Designing a nanobody against a cyanobacterial PPM-type phosphatase domain

A tyrosine sits on a strand near the start of our target, a PPM-type phosphatase domain-containing protein from Cyanophyceae, offering a ring to lean against and a backbone to pair with. Every structure and every effect on binding described here comes from computational prediction, not experiment.

Target sequence: MIVLYTDGVTEAYNSHRKQYGLERLCEIVSRNCHKSAQEIRQVVIDDVRRHIGEQKVADDITLVVLKQR

Starting nanobody: QVQLVESGGGSVQAGGSLRLSCVASGDTSNTDVMGWFRQAPGKEREGVAALDRRDGTTYYADSVKGRFTVSLDNAKNTVYLQMNSLKPEDTALYYCAANDVRRYSRYGFVIILYWGQGTQVTVSA

The two are predicted to dock like this:
Amino acid sequence: MIVLYTDGVTEAYNSHRKQYGLERLCEIVSRNCHKSAQEIRQVVIDDVRRHIGEQKVADDITLVVLKQR
Amino acid sequence: QVQLVESGGGSVQAGGSLRLSCVASGDTSNTDVMGWFRQAPGKEREGVAALDRRDGTTYYADSVKGRFTVSLDNAKNTVYLQMNSLKPEDTALYYCAANDVRRYSRYGFVIILYWGQGTQVTVSA
């Protein structure tokens, strides 16, 4: 499994100017690694949106999970 | 800076084949993962395939597994996407993408920094 993402994911700020960060990304993917690629993507996108809260999204948020052939 | 230029898009009938090419130029010494994304109108951008240049490992979306093949010609800095058994659902703008290892990431987590302009693929019923 490989996770491809843009900096809009890890550099997403909340109302306290704290970034989502790579550590949080790695943890949520690890907790959900049994799910399908699409389910993992959706869980992460939802978690990033919760972190942002009501802030306007400034950057492209792209995350894709691909599986080894 | 890395530049990515896609080519090979076009119109085909369902069941047909196309081969996309992505030529990387500029300072490519730090790009170790290259891949293909696609976006249809009104849909989210999705990953299609990726290749790790270090060990040749390939990765695919479930929707294209067995039909698409990603490959690399290192001498030409070119990544290919062979698309067989094309379906109308494969109609999209296809983007080449690459990382830069100088940006911090972790094993299995690859940050994409470079995008091509895209090449259109249209599959008619």

Numbering runs sequentially along each chain, without an antibody scheme. The tyrosine is target Y5, and the nanobody's CDR3 loop pairs with its strand while reaching a neighboring helix. CDR2 lies along the target's C-terminal end. Replacements are always in the binder, and each mutant is compared with the parent sequence, the best design so far.

What happens with R106Y in CDR3? The arginine rests against target L22 and C26 and forms a salt bridge with E23. The replacement is predicted to boost binding, and this mutant becomes the parent sequence. Tyrosine keeps L22 and C26, although the E23 bridge disappears, as does one between binder R103 and target D7. A ring may cover this nonpolar stretch of helix well enough to compensate.

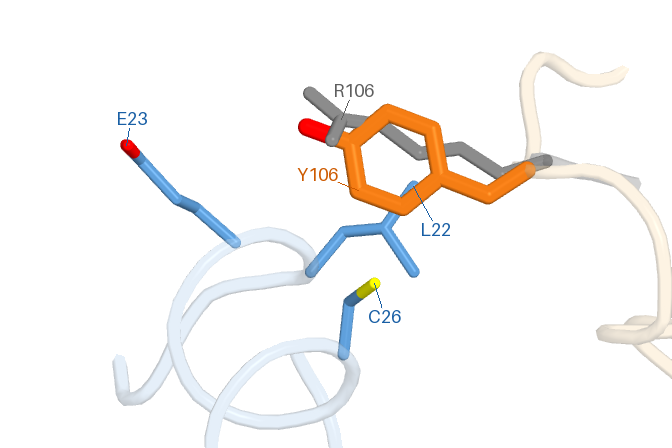
R106Y beside target L22, E23 and C26, with the old side chain gray, the new one orange and target residues blue. The close-ups each come from a single predicted structure, whose polar contacts are dashed; only those that persist from model to model count as bonds in the text.

How does I112T fare, given that this CDR3 isoleucine hydrogen-bonds to target Y5 backbone to backbone? Predicted binding is sharply reduced. The mutant cannot be placed reliably on the target, so there are no new contacts to interpret. Threonine has the same backbone, which suggests that the nonpolar side chain helps hold the loop in position.

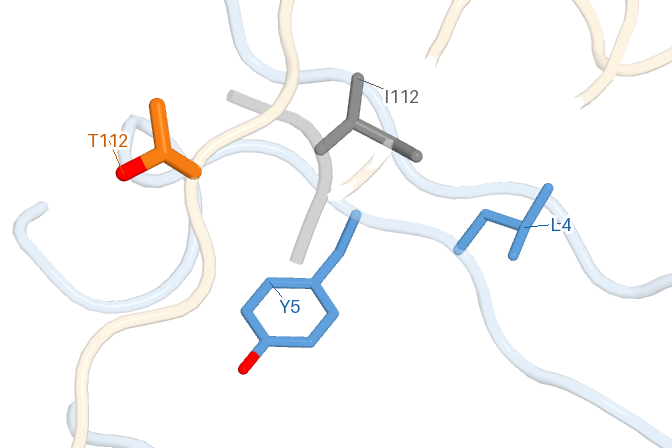
I112T laid onto the parent's pose, near target L4 and Y5.

Now take Y106F, F109R and I111L together: what should we expect? In CDR3, Y106 touches target L22 and C26, F109 nestles among target V3, L25, C26 and V29, and I111 meets target Y5 and D7. The combination is computed to be highly unfavorable. F106 keeps its partners and L111 adds target T6, but R109 gives up V3 and L25 while reaching Y5. A charge in that greasy patch is a plausible cause, though this mutant cannot separate the replacements.

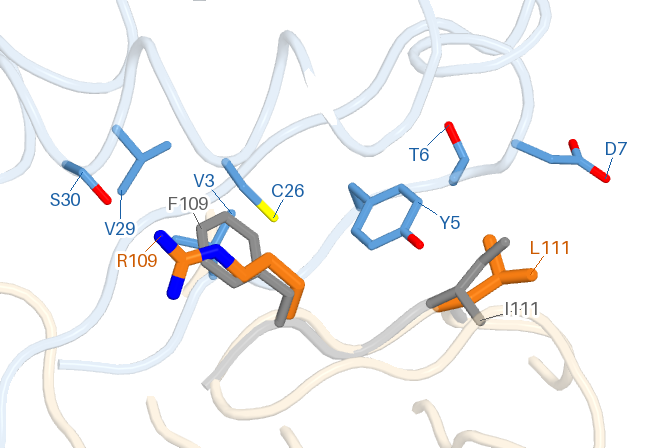
F109R and I111L with target V3, Y5, T6, D7, C26, V29 and S30.

What about V110T? This CDR3 valine pairs with the backbone of target V3 and Y5, and its side chain touches I2 and L4. The replacement is expected to reduce affinity greatly. The backbone bonds survive, but the I2 and L4 contacts do not, and binder S105 loses a hydrogen bond to target Y5. Threonine is nearly valine's shape, so its hydroxyl probably suits these nonpolar neighbors poorly.

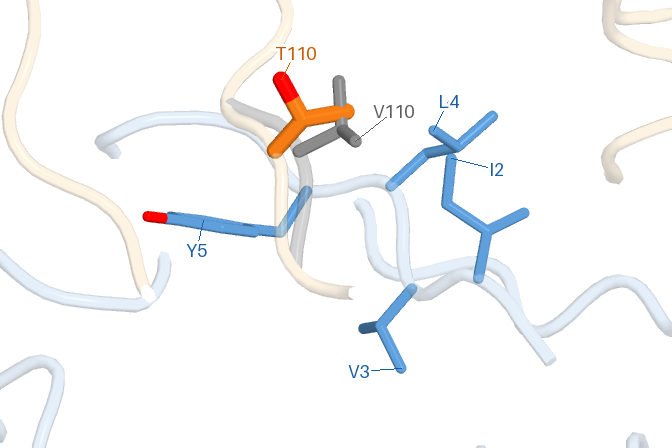
V110T along target I2, V3, L4 and Y5.

Where do R103T, Y104R and S105D take us? These CDR3 residues supply, respectively, a salt bridge to target E11, a contact with L22 and the hydrogen bond to Y5. Together the replacements are predicted to diminish binding. T103 and R104 find no lasting partner, and D105 only grazes L22. The lost interactions probably account for the result, in unknown shares.

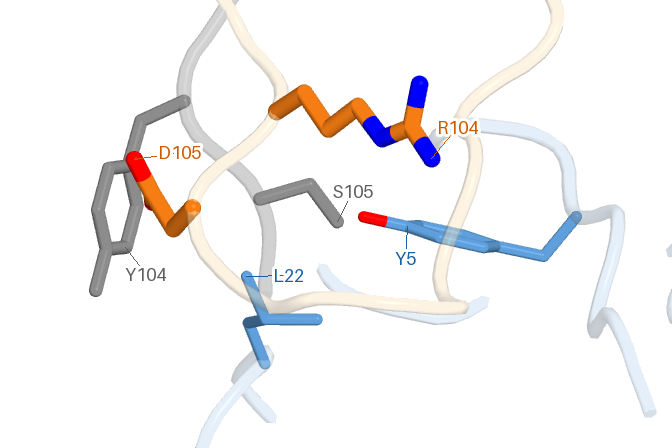
S105D and Y104R near target Y5 and L22.

What follows from combining T58L, Y104M and F109W? T58 in CDR2 brushes target K67, Q68 and R69, Y104 leans on target L22, and F109 occupies the patch around target V3 and L25. Predicted binding falls steeply. No dependable arrangement of the complex emerges, so contacts cannot tell us which replacement is responsible.

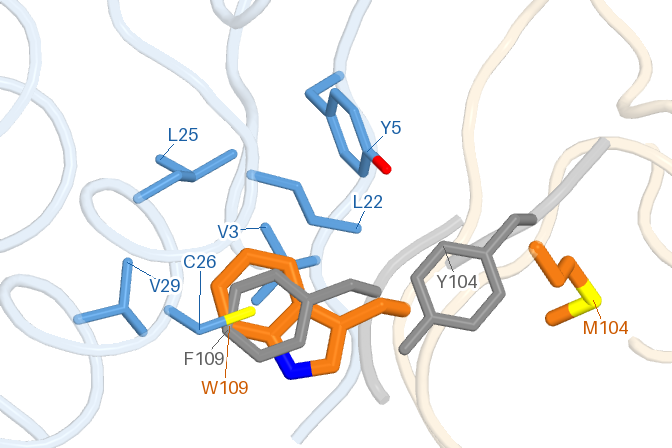
F109W and Y104M with target V3, Y5, L22, L25, C26 and V29.

What does A50F do in CDR2, where alanine only just reaches target L4 and L66? It is computed to be strongly unfavorable. The ring does settle against both leucines, but binder T57 loses target Q68, and binder Y59 and Y60 lose their hold on target K67. The added bulk seems to push the target's C-terminal strand away.

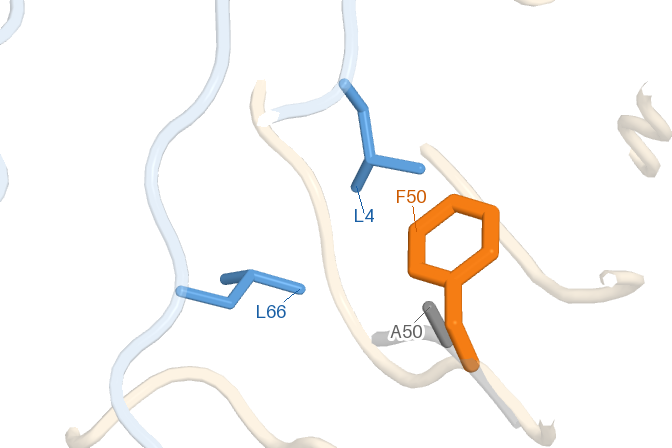
A50F beside target L4 and L66.

And S105R alone, at the serine that hydrogen-bonds to target Y5? This mutant is expected to reduce affinity. Arginine lies against target L22 and leaves the Y5 bond unmade. As with aspartate earlier, touching the helix appears to be a poor substitute for that bond.

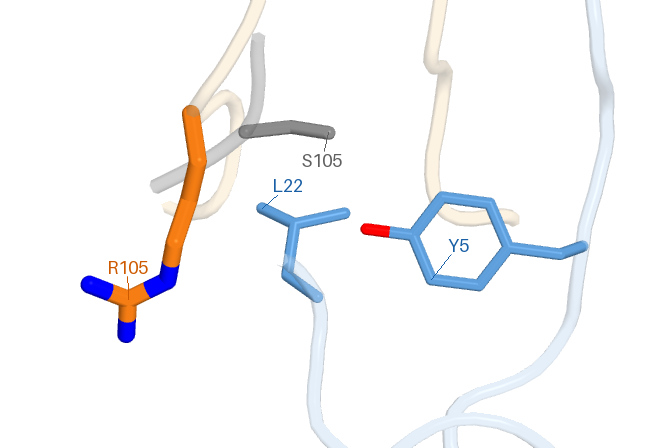
S105R with target Y5 and L22.

How do T57Y, T58D and F109W behave as a set? In CDR2, T57 touches target Q68 and T58 skims the same tail, while F109 sits between the target's strand and helix. Predicted binding is greatly reduced. Yet Y57 keeps Q68, D58 gains a backbone bond and a salt bridge with target R69, and W109 adds target Y5. Binder S105 loses its bond to Y5, perhaps through crowding by tryptophan, but the contacts do not explain so large a drop.

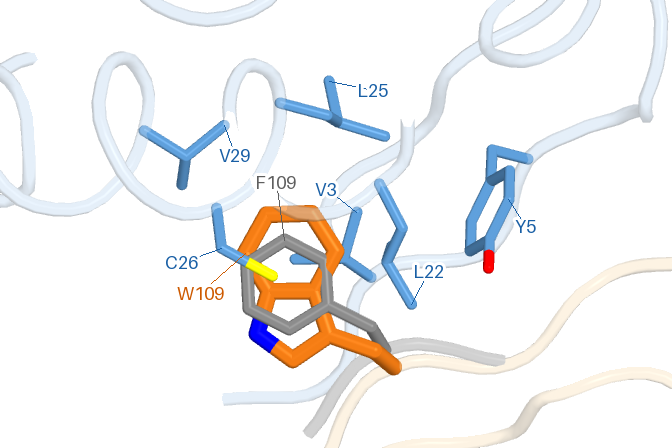
F109W among target V3, Y5, L22, L25, C26 and V29.

What if the only replacement is F109L, at the ring contacting target V3, L25, C26 and V29? It is predicted to diminish binding. Leucine reaches all the same residues, although the bond from binder S105 to target Y5 again goes missing. Phenylalanine's flat ring probably fits this space more closely.

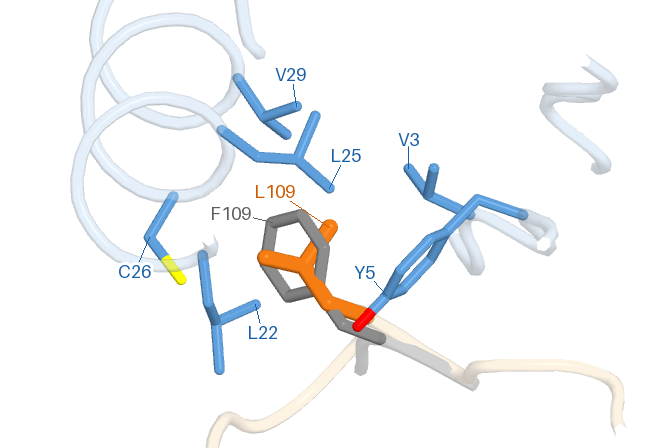
F109L among target V3, Y5, L22, L25, C26 and V29.

What would you predict for T31I, at a CDR1 position with no consistent target contact? Predicted binding is improved, and the mutant becomes the parent sequence. Isoleucine makes no lasting contact either, so the interface offers no explanation. An indirect effect on loop shape is possible.

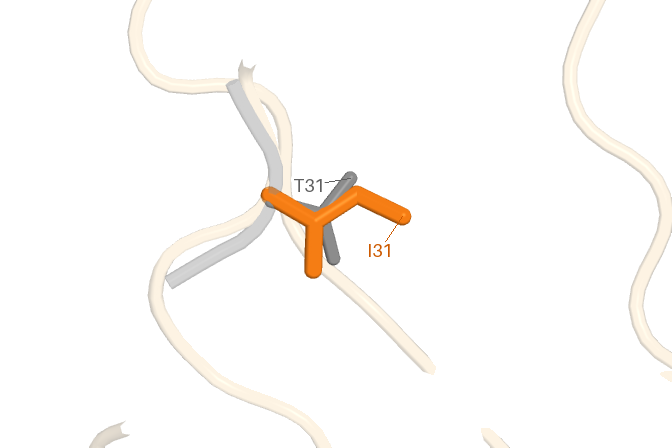
T31I, with no target residue close enough to be drawn.

What comes of V33Y, Y106R and L113K? V33 in CDR1 touches target I2, Y106 covers target L22 and C26, and L113 in CDR3 has no regular partner. The set is expected to enhance affinity, and all three enter the parent sequence. Y33 keeps I2, R106 keeps L22 and C26 without regaining the E23 bridge, and K113 stays clear of the target. Binder T58 also picks up a backbone bond with target R69. Tyrosine may cover I2 more fully, but no replacement can take individual credit, so this does not show that arginine beats tyrosine at 106.

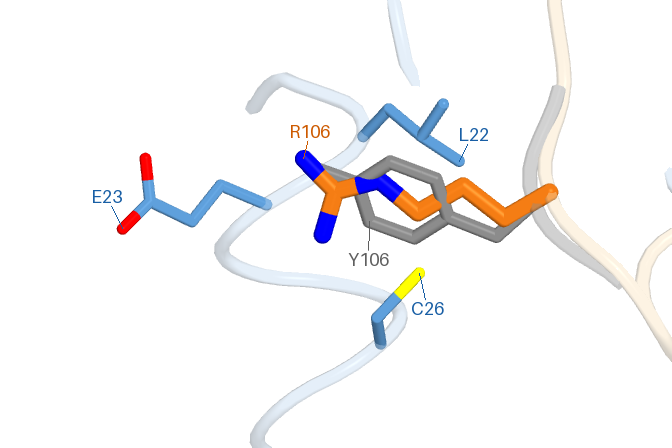
Y106R beside target L22, E23 and C26.

What, then, of Y33A, at the tyrosine now resting on target I2? It is predicted to diminish binding severely. Alanine loses I2, and binder R45, T58 and S105 lose their polar links to target D60, R69 and Y5. A side chain long enough to reach I2 seems to steady the wider interface, although this says nothing about tyrosine versus valine.

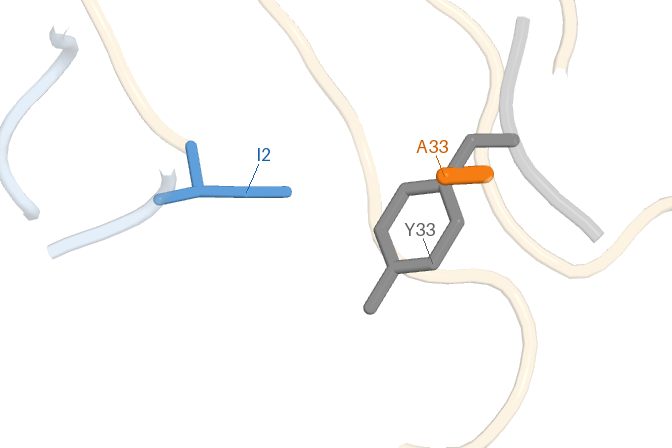
Y33A near target I2.

How does V110S compare with a valine that, in this parent, pairs with target V3 and Y5 and touches L4? Serine is computed to be very unfavorable. The pairing persists, but the L4 contact is gone, as is the salt bridge from binder R45 to target D60. Like threonine, serine suggests that backbone bonds need nonpolar support here.

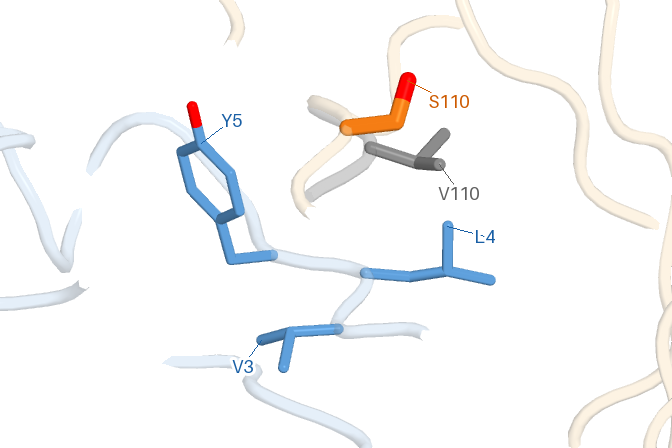
V110S along target V3, L4 and Y5.

What happens when I111W replaces the CDR3 side chain lying against target Y5 and D7? Predicted binding is reduced. Tryptophan keeps both, adds target T6 and hydrogen-bonds to D7, while binder framework residue W115 loses T6. The large ring may simply displace a neighbor from a place it already fills well.

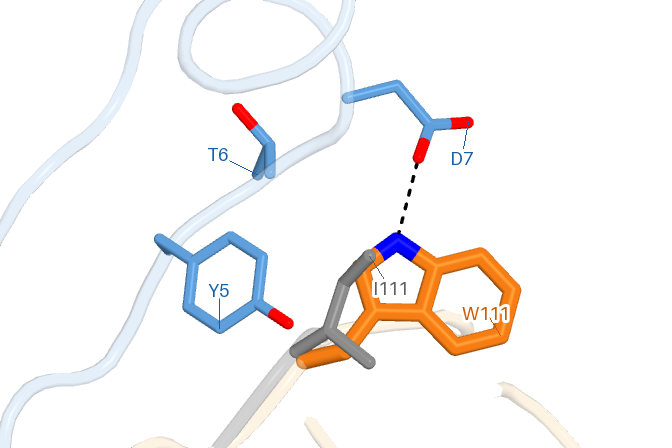
W111, from the replacement I111W, against target Y5, T6 and D7.

And V110L, at that same valine beside target L4? It is expected to reduce affinity substantially. Leucine retains the backbone bonds and touches both I2 and L4, but binder F68, R106 and W115 lose their contacts with target R69, L22 and T6. Being nonpolar is apparently not enough. Valine's compact shape, branched close to the backbone, probably suits the paired strands better.

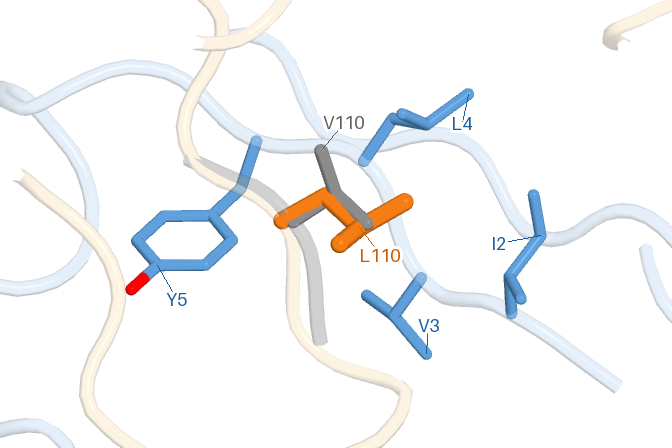
V110L along target I2, V3, L4 and Y5.

What is the effect of Y59R, where the CDR2 tyrosine spans target I2, L66, K67 and Q68? Predicted binding is far weaker. Arginine holds only I2 and L66, and binder T57, T58 and Y60 lose their links to target Q68, R69 and K67. The broad ring likely seats this whole segment, and a positive charge near K67 and R69 may add repulsion.

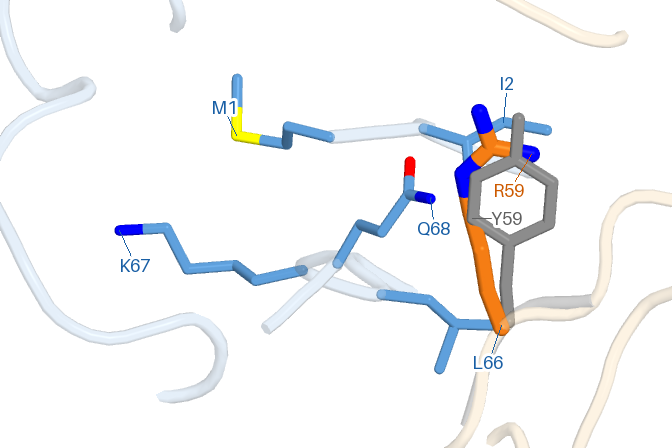
Y59R with target M1, I2, L66, K67 and Q68.

How do T57Y, S105F and V110A fare together? The old residues touch target Q68, hydrogen-bond to target Y5, and pair with the target strand beside L4, respectively. The mutant is computed to be markedly unfavorable. Y57 keeps Q68, F105 finds no stable partner, and A110 retains its backbone bonds but loses L4. The losses at 105 and 110 echo earlier mutants, though their separate costs are unknown.

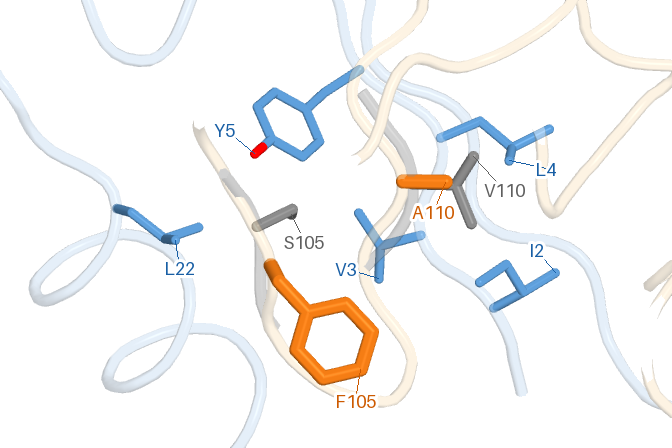
V110A and S105F with target I2, V3, L4, Y5 and L22.

The best design overall carries T31I, V33Y and L113K, with position 106 back at its original arginine. Its predicted binding is greatly improved over the start, and its interface is modelled with confidence.

Final nanobody: QVQLVESGGGSVQAGGSLRLSCVASGDTSNIDYMGWFRQAPGKEREGVAALDRRDGTTYYADSVKGRFTVSLDNAKNTVYLQMNSLKPEDTALYYCAANDVRRYSRYGFVIIKYWGQGTQVTVSA

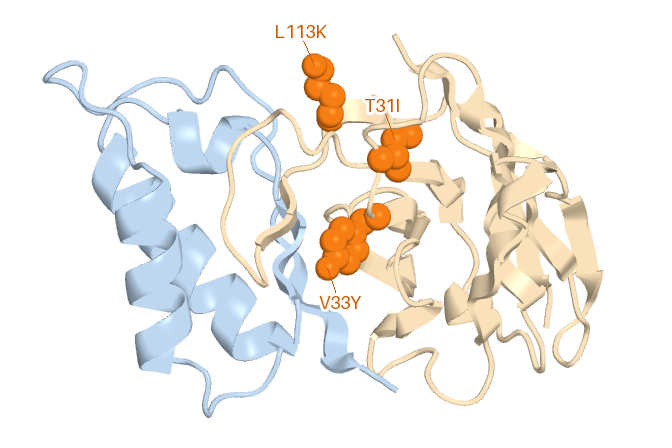
The final complex, with the target pale blue, the binder pale orange and side chains that differ from the start as orange spheres.

So what does this target want from a binder? The predictions favor a CDR3 that pairs with the backbone of target V3 and Y5, with valine at 110 against L4 and isoleucines at 111 and 112. They favor phenylalanine at binder 109 for target V3, L25, C26 and V29, and serine at 105 to hydrogen-bond with target Y5. Either arginine or tyrosine at binder 106 can cover target L22 and C26.

Outside CDR3, they favor tyrosine over alanine at binder 33 to reach target I2, a small residue at 50, and tyrosine at 59 along the target's C-terminal strand. The final model also retains salt bridges from binder E44, R45 and R103 to target R41, D60 and the D7/E11 pair, though none is tested alone. What the predictions discourage is polarity at binder 110 or 112, charge at 59, resizing 109 or 110, and extra bulk at 50 or 111, where new contacts come at the expense of existing ones.